The target is a 4'-phosphopantetheinyl transferase superfamily protein from Bacteroidota.

Target sequence: MIVGVGTDIESISRFRKLWISKPSILSKLFYKSEVDYAINKEKPWETLAGIWCAKESVVKSLSSVHSLNVKEVEIGKPSPEKYQVNLSISELEEKEFLFWISISHSREYATAFCVAEVLMKCP

Starting nanobody, numbered sequentially along the chain: QVQLQESGGGLVQSGGSLRLSCAASRNISIGGRMGWYRQAPGNQRELVASIFNLGWIRYVDSVKGRFTISRDIAENTVYLQMNSLNPEDTAVYYCKGTEYTLTDDYSYWGKGTQVTVSS

The predicted pose of the binder on its target:
């Protein structure tokens, strides 16, 4: 059952500016795994902007059922076709929710879209 | 602009070790990175390892556990410790530095140093 959708849009130039002048802030906003993924790309700040949009989209997709902080959302990409969401809160089990994520960017903006589904728990 | 000078290459037997150094004429800006690339004859230049000013490190899978990148910020120098070398590591090793402004990317390359691993 779909419990929500979320979307976010972010300026790539904002992330480039942070990368150039205050990259330590980026290390506080993202998991090590997310930074490690991004630094393999030609323009890491573009990838981080997309990941940020994905984290925000997850938070928004669950806003009707649970309050999340963006820092509690970890975005992974285990294959070229699939994003993975890990939530670092003890009240939610990973099997409880399924997330569908798409990330896109143009030259100036990154955006993401997230559909959240609840999975039936086995008693 | 940054000038890069590699040193520490040479001939070594399989299983041996070498330590490469890359001296930079000044520090790379805080958002930039330094790295090592290698090129064997007939192949494209490929990433070996990179290090960002905040200490974020990347290795190519073939060197993980064998090679270690490090830096000395005070001396503007980046090192590559290469252990457990095999003949497939034979290549010219290049130091690369990358800097960014709000609008432009800058790359700097050293002249390269030869590493030859004999059987």
């Amino acid at each position: 059952m779909i419990v929500g959708v979320g979307t976010d849009i972010e300026s790539i130039s904002r992330f480039r500016k942070l990368w150039i002048s205050k990259p330590s802030i980026l290390s506080k906003l993202f998991y090590k795994s997310e930074v490690d993924y991004a630094i393999n790309k030609e323009k890491p700040w573009e990838t981080l902007a997309g990941i940020w949009c994905a984290k925000e989209s997850v938070v928004k997709s669950l806003s009707s059922v649970h309050s999340l902080n963006v820092k509690e959302v970890e975005i992974g990409k285990p294959s070229p076709e699939k994003y993975q969401v890990n939530l670092s809160i003890s009240e939610l089990e990973e099997k409880e929710f399924l997330f569908w994520i798409s990330i896109s960017h143009s030259r100036e903006y990154a955006t993401a879209f997230c559909v959240a589904e609840v999975l039936m728990k086995c008693p | 602009q940054v000038q890069l000078q590699e040193s520490g290459g040479g001939l070594v037997q399989s299983g041996g070790s070498l330590r490469l150094s890359c001296a930079a004429s000044r520090n790379i800006s805080i958002g930039g990175r330094m790295g090592w690339y290698r090129q064997a004859p007939g192949n494209q230049r490929e990433l070996v390892a990179s290090i960002f000013n905040l200490g974020w490190i990347r290795y190519v899978d073939s060197v993980k556990g064998r090679f270690t990148i490090s830096r000395d910020i005070a001396e503007n120098t980046v090192y590559l410790q290469m252990n457990s070398l095999n003949p497939e590591d034979t290549a010219v090793y290049y130091c690369k530095g990358t800097e960014y402004t709000l609008t432009d990317d800058y790359s700097y390359w050293g002249k390269g140093t030869q590493v030859t691993v004999s059987s």

All structures and binding changes described here are computational predictions, not experimental observations.

## Variant 1: R58Y and Y100K

With R58Y in CDR2 and Y100K in CDR3, the binder ranks far worse than the starting design, which remains the parent sequence, the best so far. Originally, Arg58 hydrogen-bonds to target Asn40, and Tyr100 lies against target Trp19, Ile20 and Trp45. The variant cannot be placed reliably, but a charged lysine probably suits that nonpolar patch poorly.

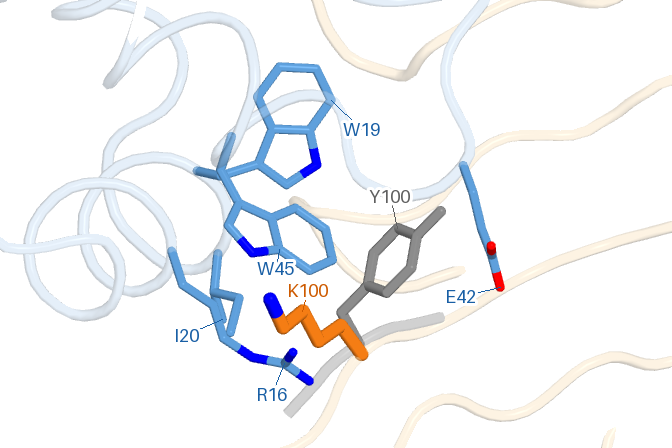
Y100K laid onto the parent's pose, with the old side chain gray, the new one orange and target residues, including Trp19, Ile20 and Trp45, blue. In every panel, a dashed line is a polar contact in that particular model; the discussion ignores those that don't recur across predictions.

## Variant 2: W56Y and R58Y

The CDR2 pair W56Y and R58Y is disfavored by the calculation. In the parent, Trp56 spans target Trp19, Ser27, Val35 and Ile39. Tyrosine may cover this surface less fully, and Arg58's hydrogen bond may also be missed, though the new contacts are uncertain.

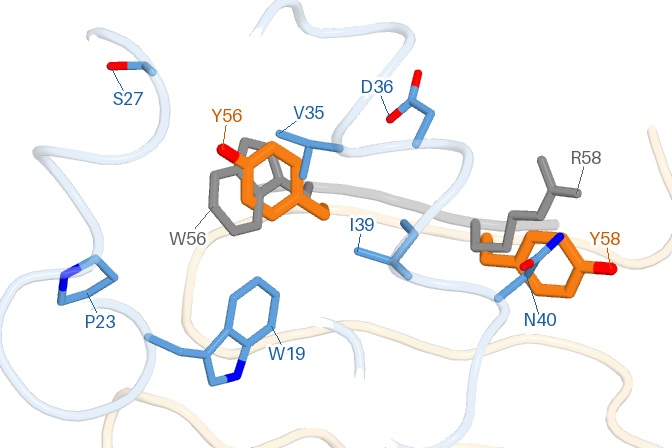
W56Y and R58Y with target Trp19, Val35, Ile39 and Asn40.

## Variant 3: L54I and K96R

Combining L54I in CDR2 with K96R in CDR3 leaves the ranking about the same, so the parent sequence stands. Arg96 forms a salt bridge with target Glu42, where lysine has no steady partner. However, Ile54 keeps only Pro23 of leucine's target contacts, giving up Ser24, and binder Tyr100 loses target Ile20. The gain and losses may cancel.

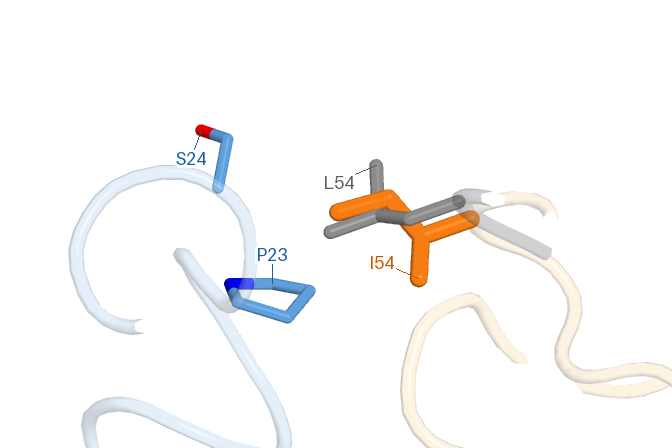
L54I with target Pro23 and Ser24.

## Variant 4: W56F and R58T

The variant carrying W56F and R58T scores below the parent sequence, and its position on the target is unresolved. Phenylalanine offers less surface than tryptophan, and threonine may be too short to reach target Asn40. Either could account for the result.

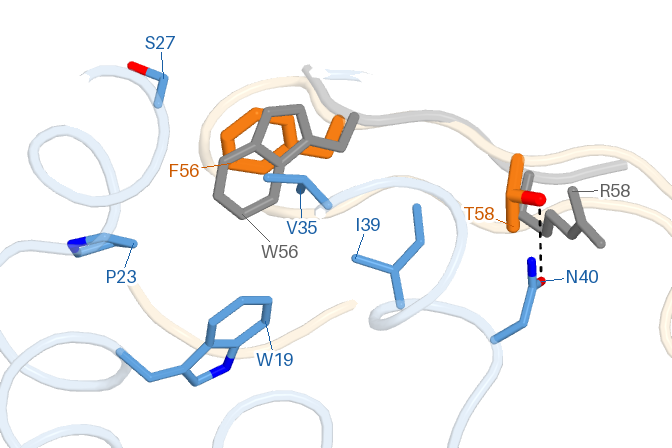
W56F and R58T with target Trp19, Val35, Ile39 and Asn40.

## Variant 5: R33L and D105P

For R33L in CDR1 with D105P in CDR3, the predicted effect is strongly negative. The parent's Arg33 only grazes target Ile39, Lys41 and Glu42, while Asp105 forms a salt bridge with target Arg16. No dependable complex emerges, but proline cannot supply that charge and may also distort the loop.

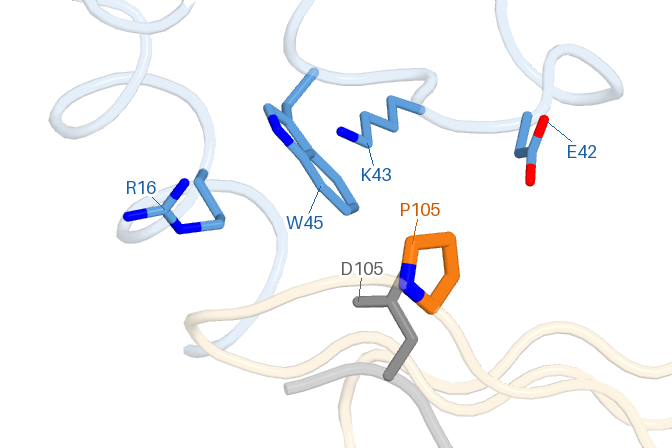
D105P with target Arg16, Glu42, Lys43 and Trp45.

## Variant 6: W56K and L102Y

Together, W56K and L102Y rank far worse. In the parent's CDR3, Leu102 touches target Lys17 and hydrogen-bonds through its backbone to target Arg16. The new arrangement is uncertain, although putting a flexible charge on the largely hydrophobic surface beneath binder Trp56 is a plausible cost.

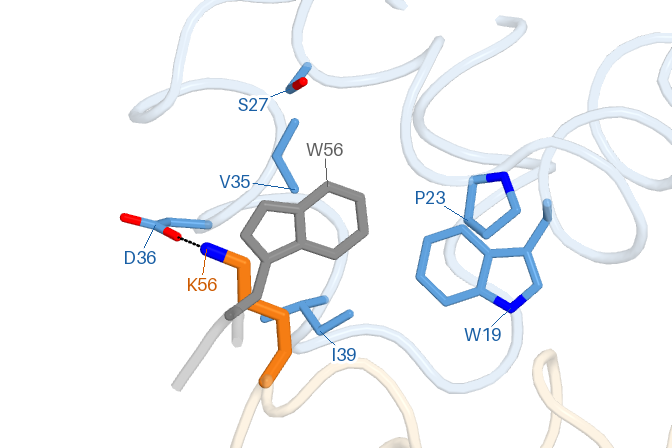
W56K with target Trp19, Ser27, Val35 and Ile39.

## Variant 7: Y100A and D104P

The CDR3 substitutions Y100A and D104P are heavily disfavored, and the model settles on no clear placement. Alanine removes the ring that meets target Trp19, Ile20 and Trp45. Proline restricts the backbone where Asp104 hydrogen-bonds to target Arg16, so both changes could loosen the loop's fit.

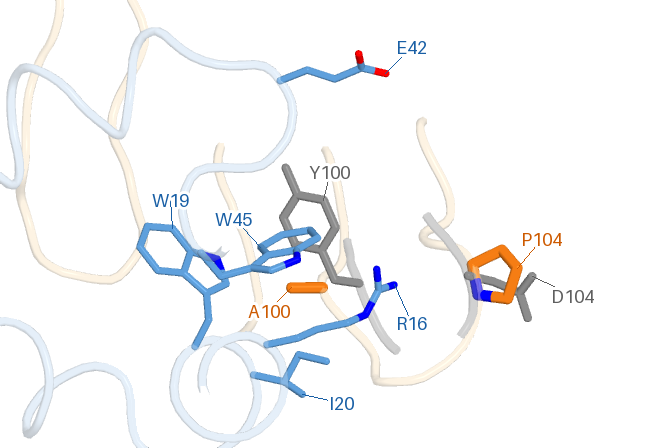
Y100A and D104P laid onto the parent's pose, with target Arg16, Trp19, Ile20 and Trp45.

## Variant 8: M34I and F52W

With M34I in CDR1 and F52W in CDR2, the binder ranks better and becomes the parent sequence. Trp52 retains phenylalanine's contacts with target Trp19 and Ile39 and extends to Pro44. Position 34 makes no steady contact before or after.

Elsewhere, binder Arg33 gains a salt bridge to target Glu42, binder Asp105 gains one to target Lys43, and binder Arg58 adds a hydrogen bond to the target backbone at Asn40. Binder Tyr100 loses target Ile20. The larger ring may seat the binder better, but an indirect contribution from Ile34 cannot be excluded.

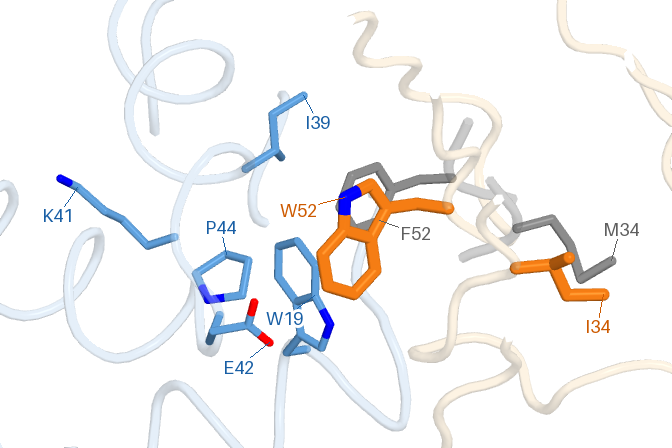
F52W and M34I with target Trp19, Ile39, Glu42 and Pro44.

## Variant 9: L54I and K96R

Applied to the new parent sequence, L54I and K96R are favored by the calculation, and both are carried forward. Arg96 again pairs with target Glu42, but Ile54 now preserves both target Pro23 and Ser24. The salt bridge comes without the losses seen in variant 3, which may explain the difference. The value of a substitution can depend on the sequence around it.

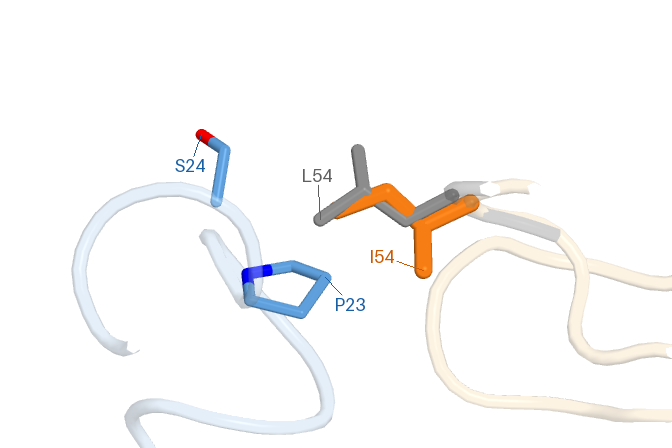
L54I with target Pro23 and Ser24.

## Variant 10: R33H and T101Q

The combination of R33H and T101Q scores far below the parent sequence. In CDR3, Gln101 keeps threonine's backbone hydrogen bond to target Arg16. The shorter, mostly neutral His33 loses the salt bridge to target Glu42, and binder Arg96 loses its own as well. Binder Leu102 and Asp104 also part from target Ile20 and Arg16, respectively. Arg33 may therefore help organize the wider interface.

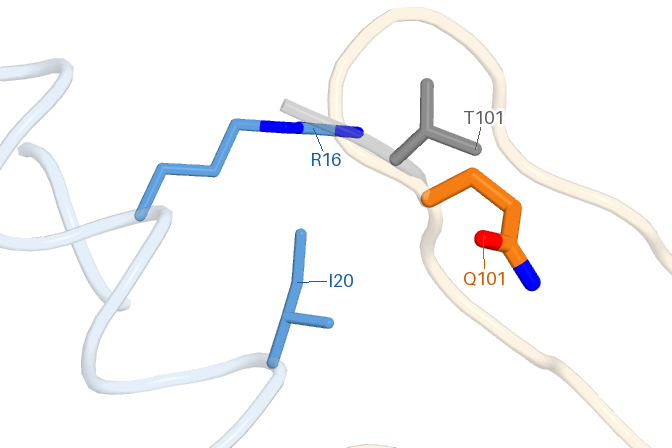
T101Q with target Arg16 and Ile20.

## Variant 11: G31I and R33A

In CDR1, G31I and R33A have a large negative predicted effect. The parent's Gly31 makes a backbone hydrogen bond to target Trp19, a close approach that a branched side chain might obstruct. The variant has no trustworthy modelled fit, but alanine cannot replace Arg33's salt bridge to target Glu42.

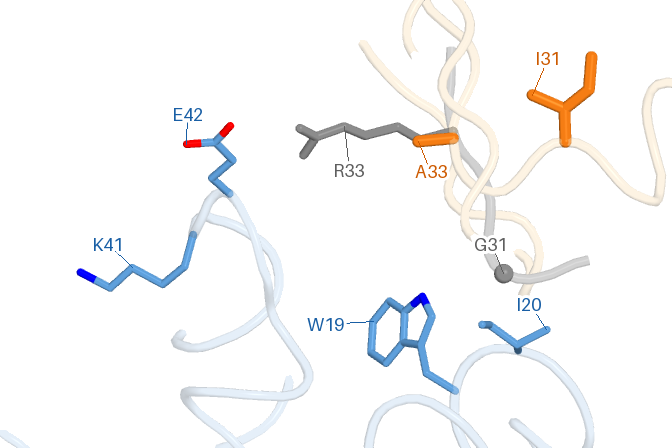
R33A and G31I with target Trp19, Ile20, Lys41 and Glu42.

## Variant 12: D104E and S107D

The CDR3 substitutions D104E and S107D score above the parent sequence and are adopted. Glu104 makes the same backbone hydrogen bond to target Arg16 as aspartate, and position 107 has no steady target contact in either form. The contacts do not explain this gain.

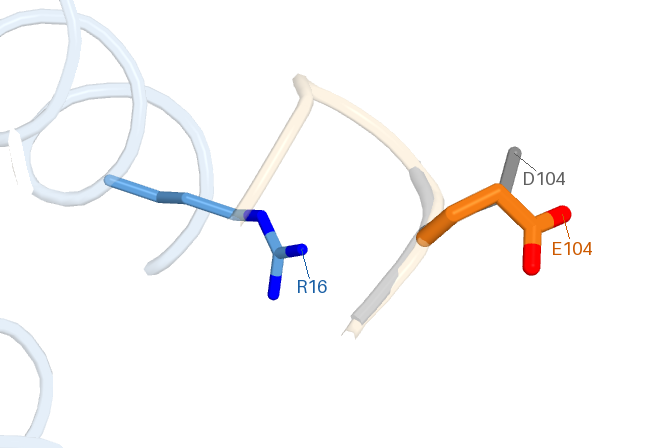
D104E with target Arg16.

## Variant 13: R58L and R96Y

Introducing R58L and R96Y makes the design rank worse. Leu58 rests against target Ile39 and Asn40 but lacks arginine's hydrogen bonds to Asn40. Tyr96 finds no steady partner, and target Glu42 loses its salt bridges to binder positions 96 and 33. Binder Ile30 also loses target Ile20. The added nonpolar contact appears insufficient to offset these losses.

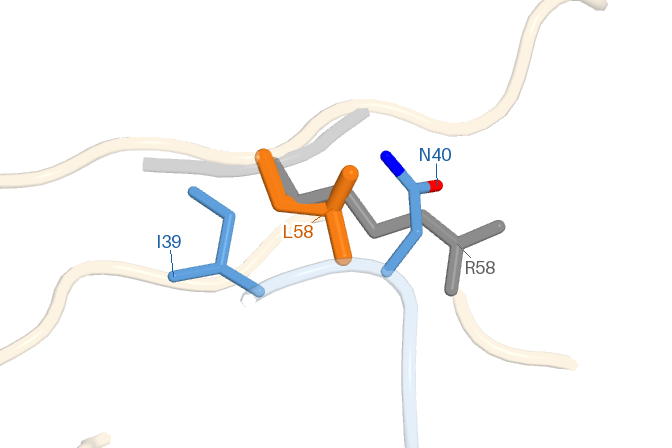
R58L with target Ile39 and Asn40.

## Variant 14: L102G and D105Y

Pairing L102G with D105Y is strongly disfavored, leaving the binding geometry undetermined. Glycine removes the side chain that meets target Lys17 and Ile20, and tyrosine removes the charge that pairs with target Arg16 and Lys43. CDR3 probably loses both packing and electrostatic attraction.

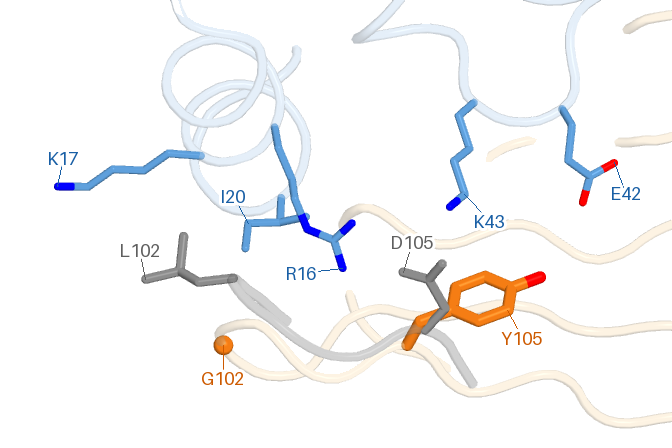
L102G and D105Y laid onto the parent's pose, with target Arg16, Lys17, Ile20 and Lys43.

## Variant 15: R33N and L102F

The variant with R33N and L102F ranks far worse. Phe102 reproduces leucine's contacts with target Arg16, Lys17 and Ile20, whereas Asn33 loses both the salt bridge to target Glu42 and a hydrogen bond to its backbone.

In CDR2, Trp52 gains a hydrogen bond to the target backbone at Ile39, but Ile54 and Trp56 lose target Ser24 and Ser27, respectively, and Arg58 loses a hydrogen bond to target Asn40. As in variant 10, replacing Arg33 is the likelier cause, though it is not tested alone.

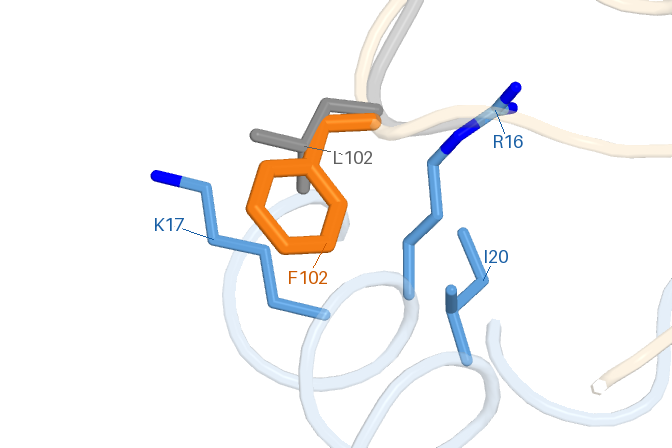
L102F with target Arg16, Lys17 and Ile20.

## Variant 16: G31V and E104V

For G31V with E104V, the predicted effect is sharply negative, and the new contacts cannot be assigned. Both original residues hydrogen-bond through their backbones, Gly31 to target Trp19 and Glu104 to target Arg16. Valine branches close to the backbone and may disturb either loop's shape.

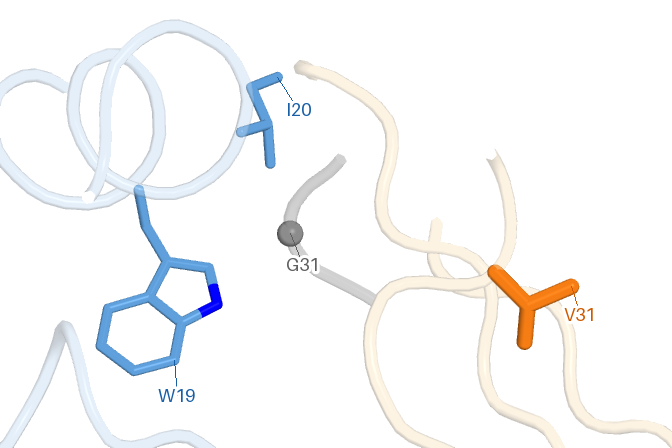
G31V laid onto the parent's pose, with target Trp19 and Ile20.

## Variant 17: R96V and L102K

With R96V and L102K, the binder scores far below the parent sequence, which is retained. The modelled complex is unreliable, but valine cannot form Arg96's salt bridge with target Glu42. Lys102 would also bring a positive charge near target Arg16 and Lys17, which may repel it.

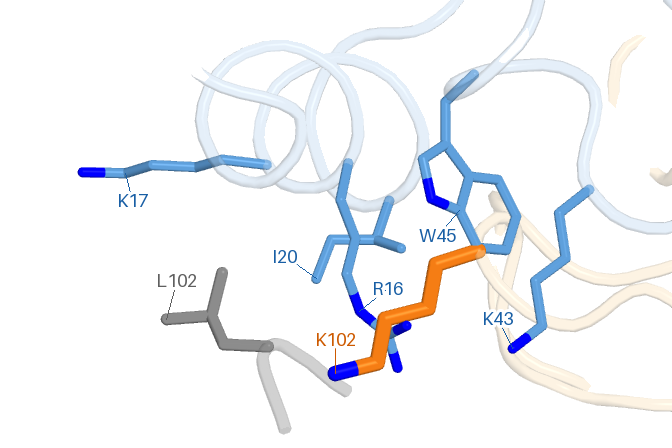
L102K with target Arg16, Lys17 and Ile20.

## The resulting design

Variant 12 is the best overall and ranks far better than the start. It carries M34I, F52W, L54I, K96R, D104E and S107D.

Final sequence: QVQLQESGGGLVQSGGSLRLSCAASRNISIGGRIGWYRQAPGNQRELVASIWNIGWIRYVDSVKGRFTISRDIAENTVYLQMNSLNPEDTAVYYCRGTEYTLTEDYDYWGKGTQVTVSS

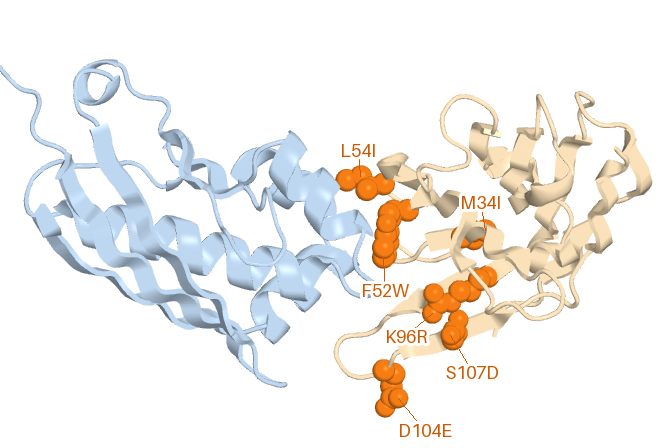
The final complex, with the target pale blue, the binder pale orange and side chains that differ from the start as orange spheres.

## What the predictions favor

Because the substitutions come in pairs, preferences at single positions are inferences. The predictions favor large aromatic residues on the target's hydrophobic surface: binder Trp52 and Trp56 around target Trp19 and Ile39, and binder Tyr100 against target Trp45. Nonpolar binder residues Ile30, Ile54 and Leu102 extend the coverage around target Ile20 and Pro23.

Around this core, they favor matched polar partners: binder Arg33 and Arg96 for target Glu42, binder Arg58 for target Asn40, and binder Asp105 for target Arg16 and Lys43. Loop shape also seems important, since binder Gly31 meets target Trp19, and binder positions 101, 102 and 104 meet target Arg16, through backbone hydrogen bonds.

The calculation disfavors variants that shrink the aromatic residues, put lysine on the nonpolar contacts, remove the arginines or Asp105, add bulk at Gly31, or place proline at binder positions 104 or 105.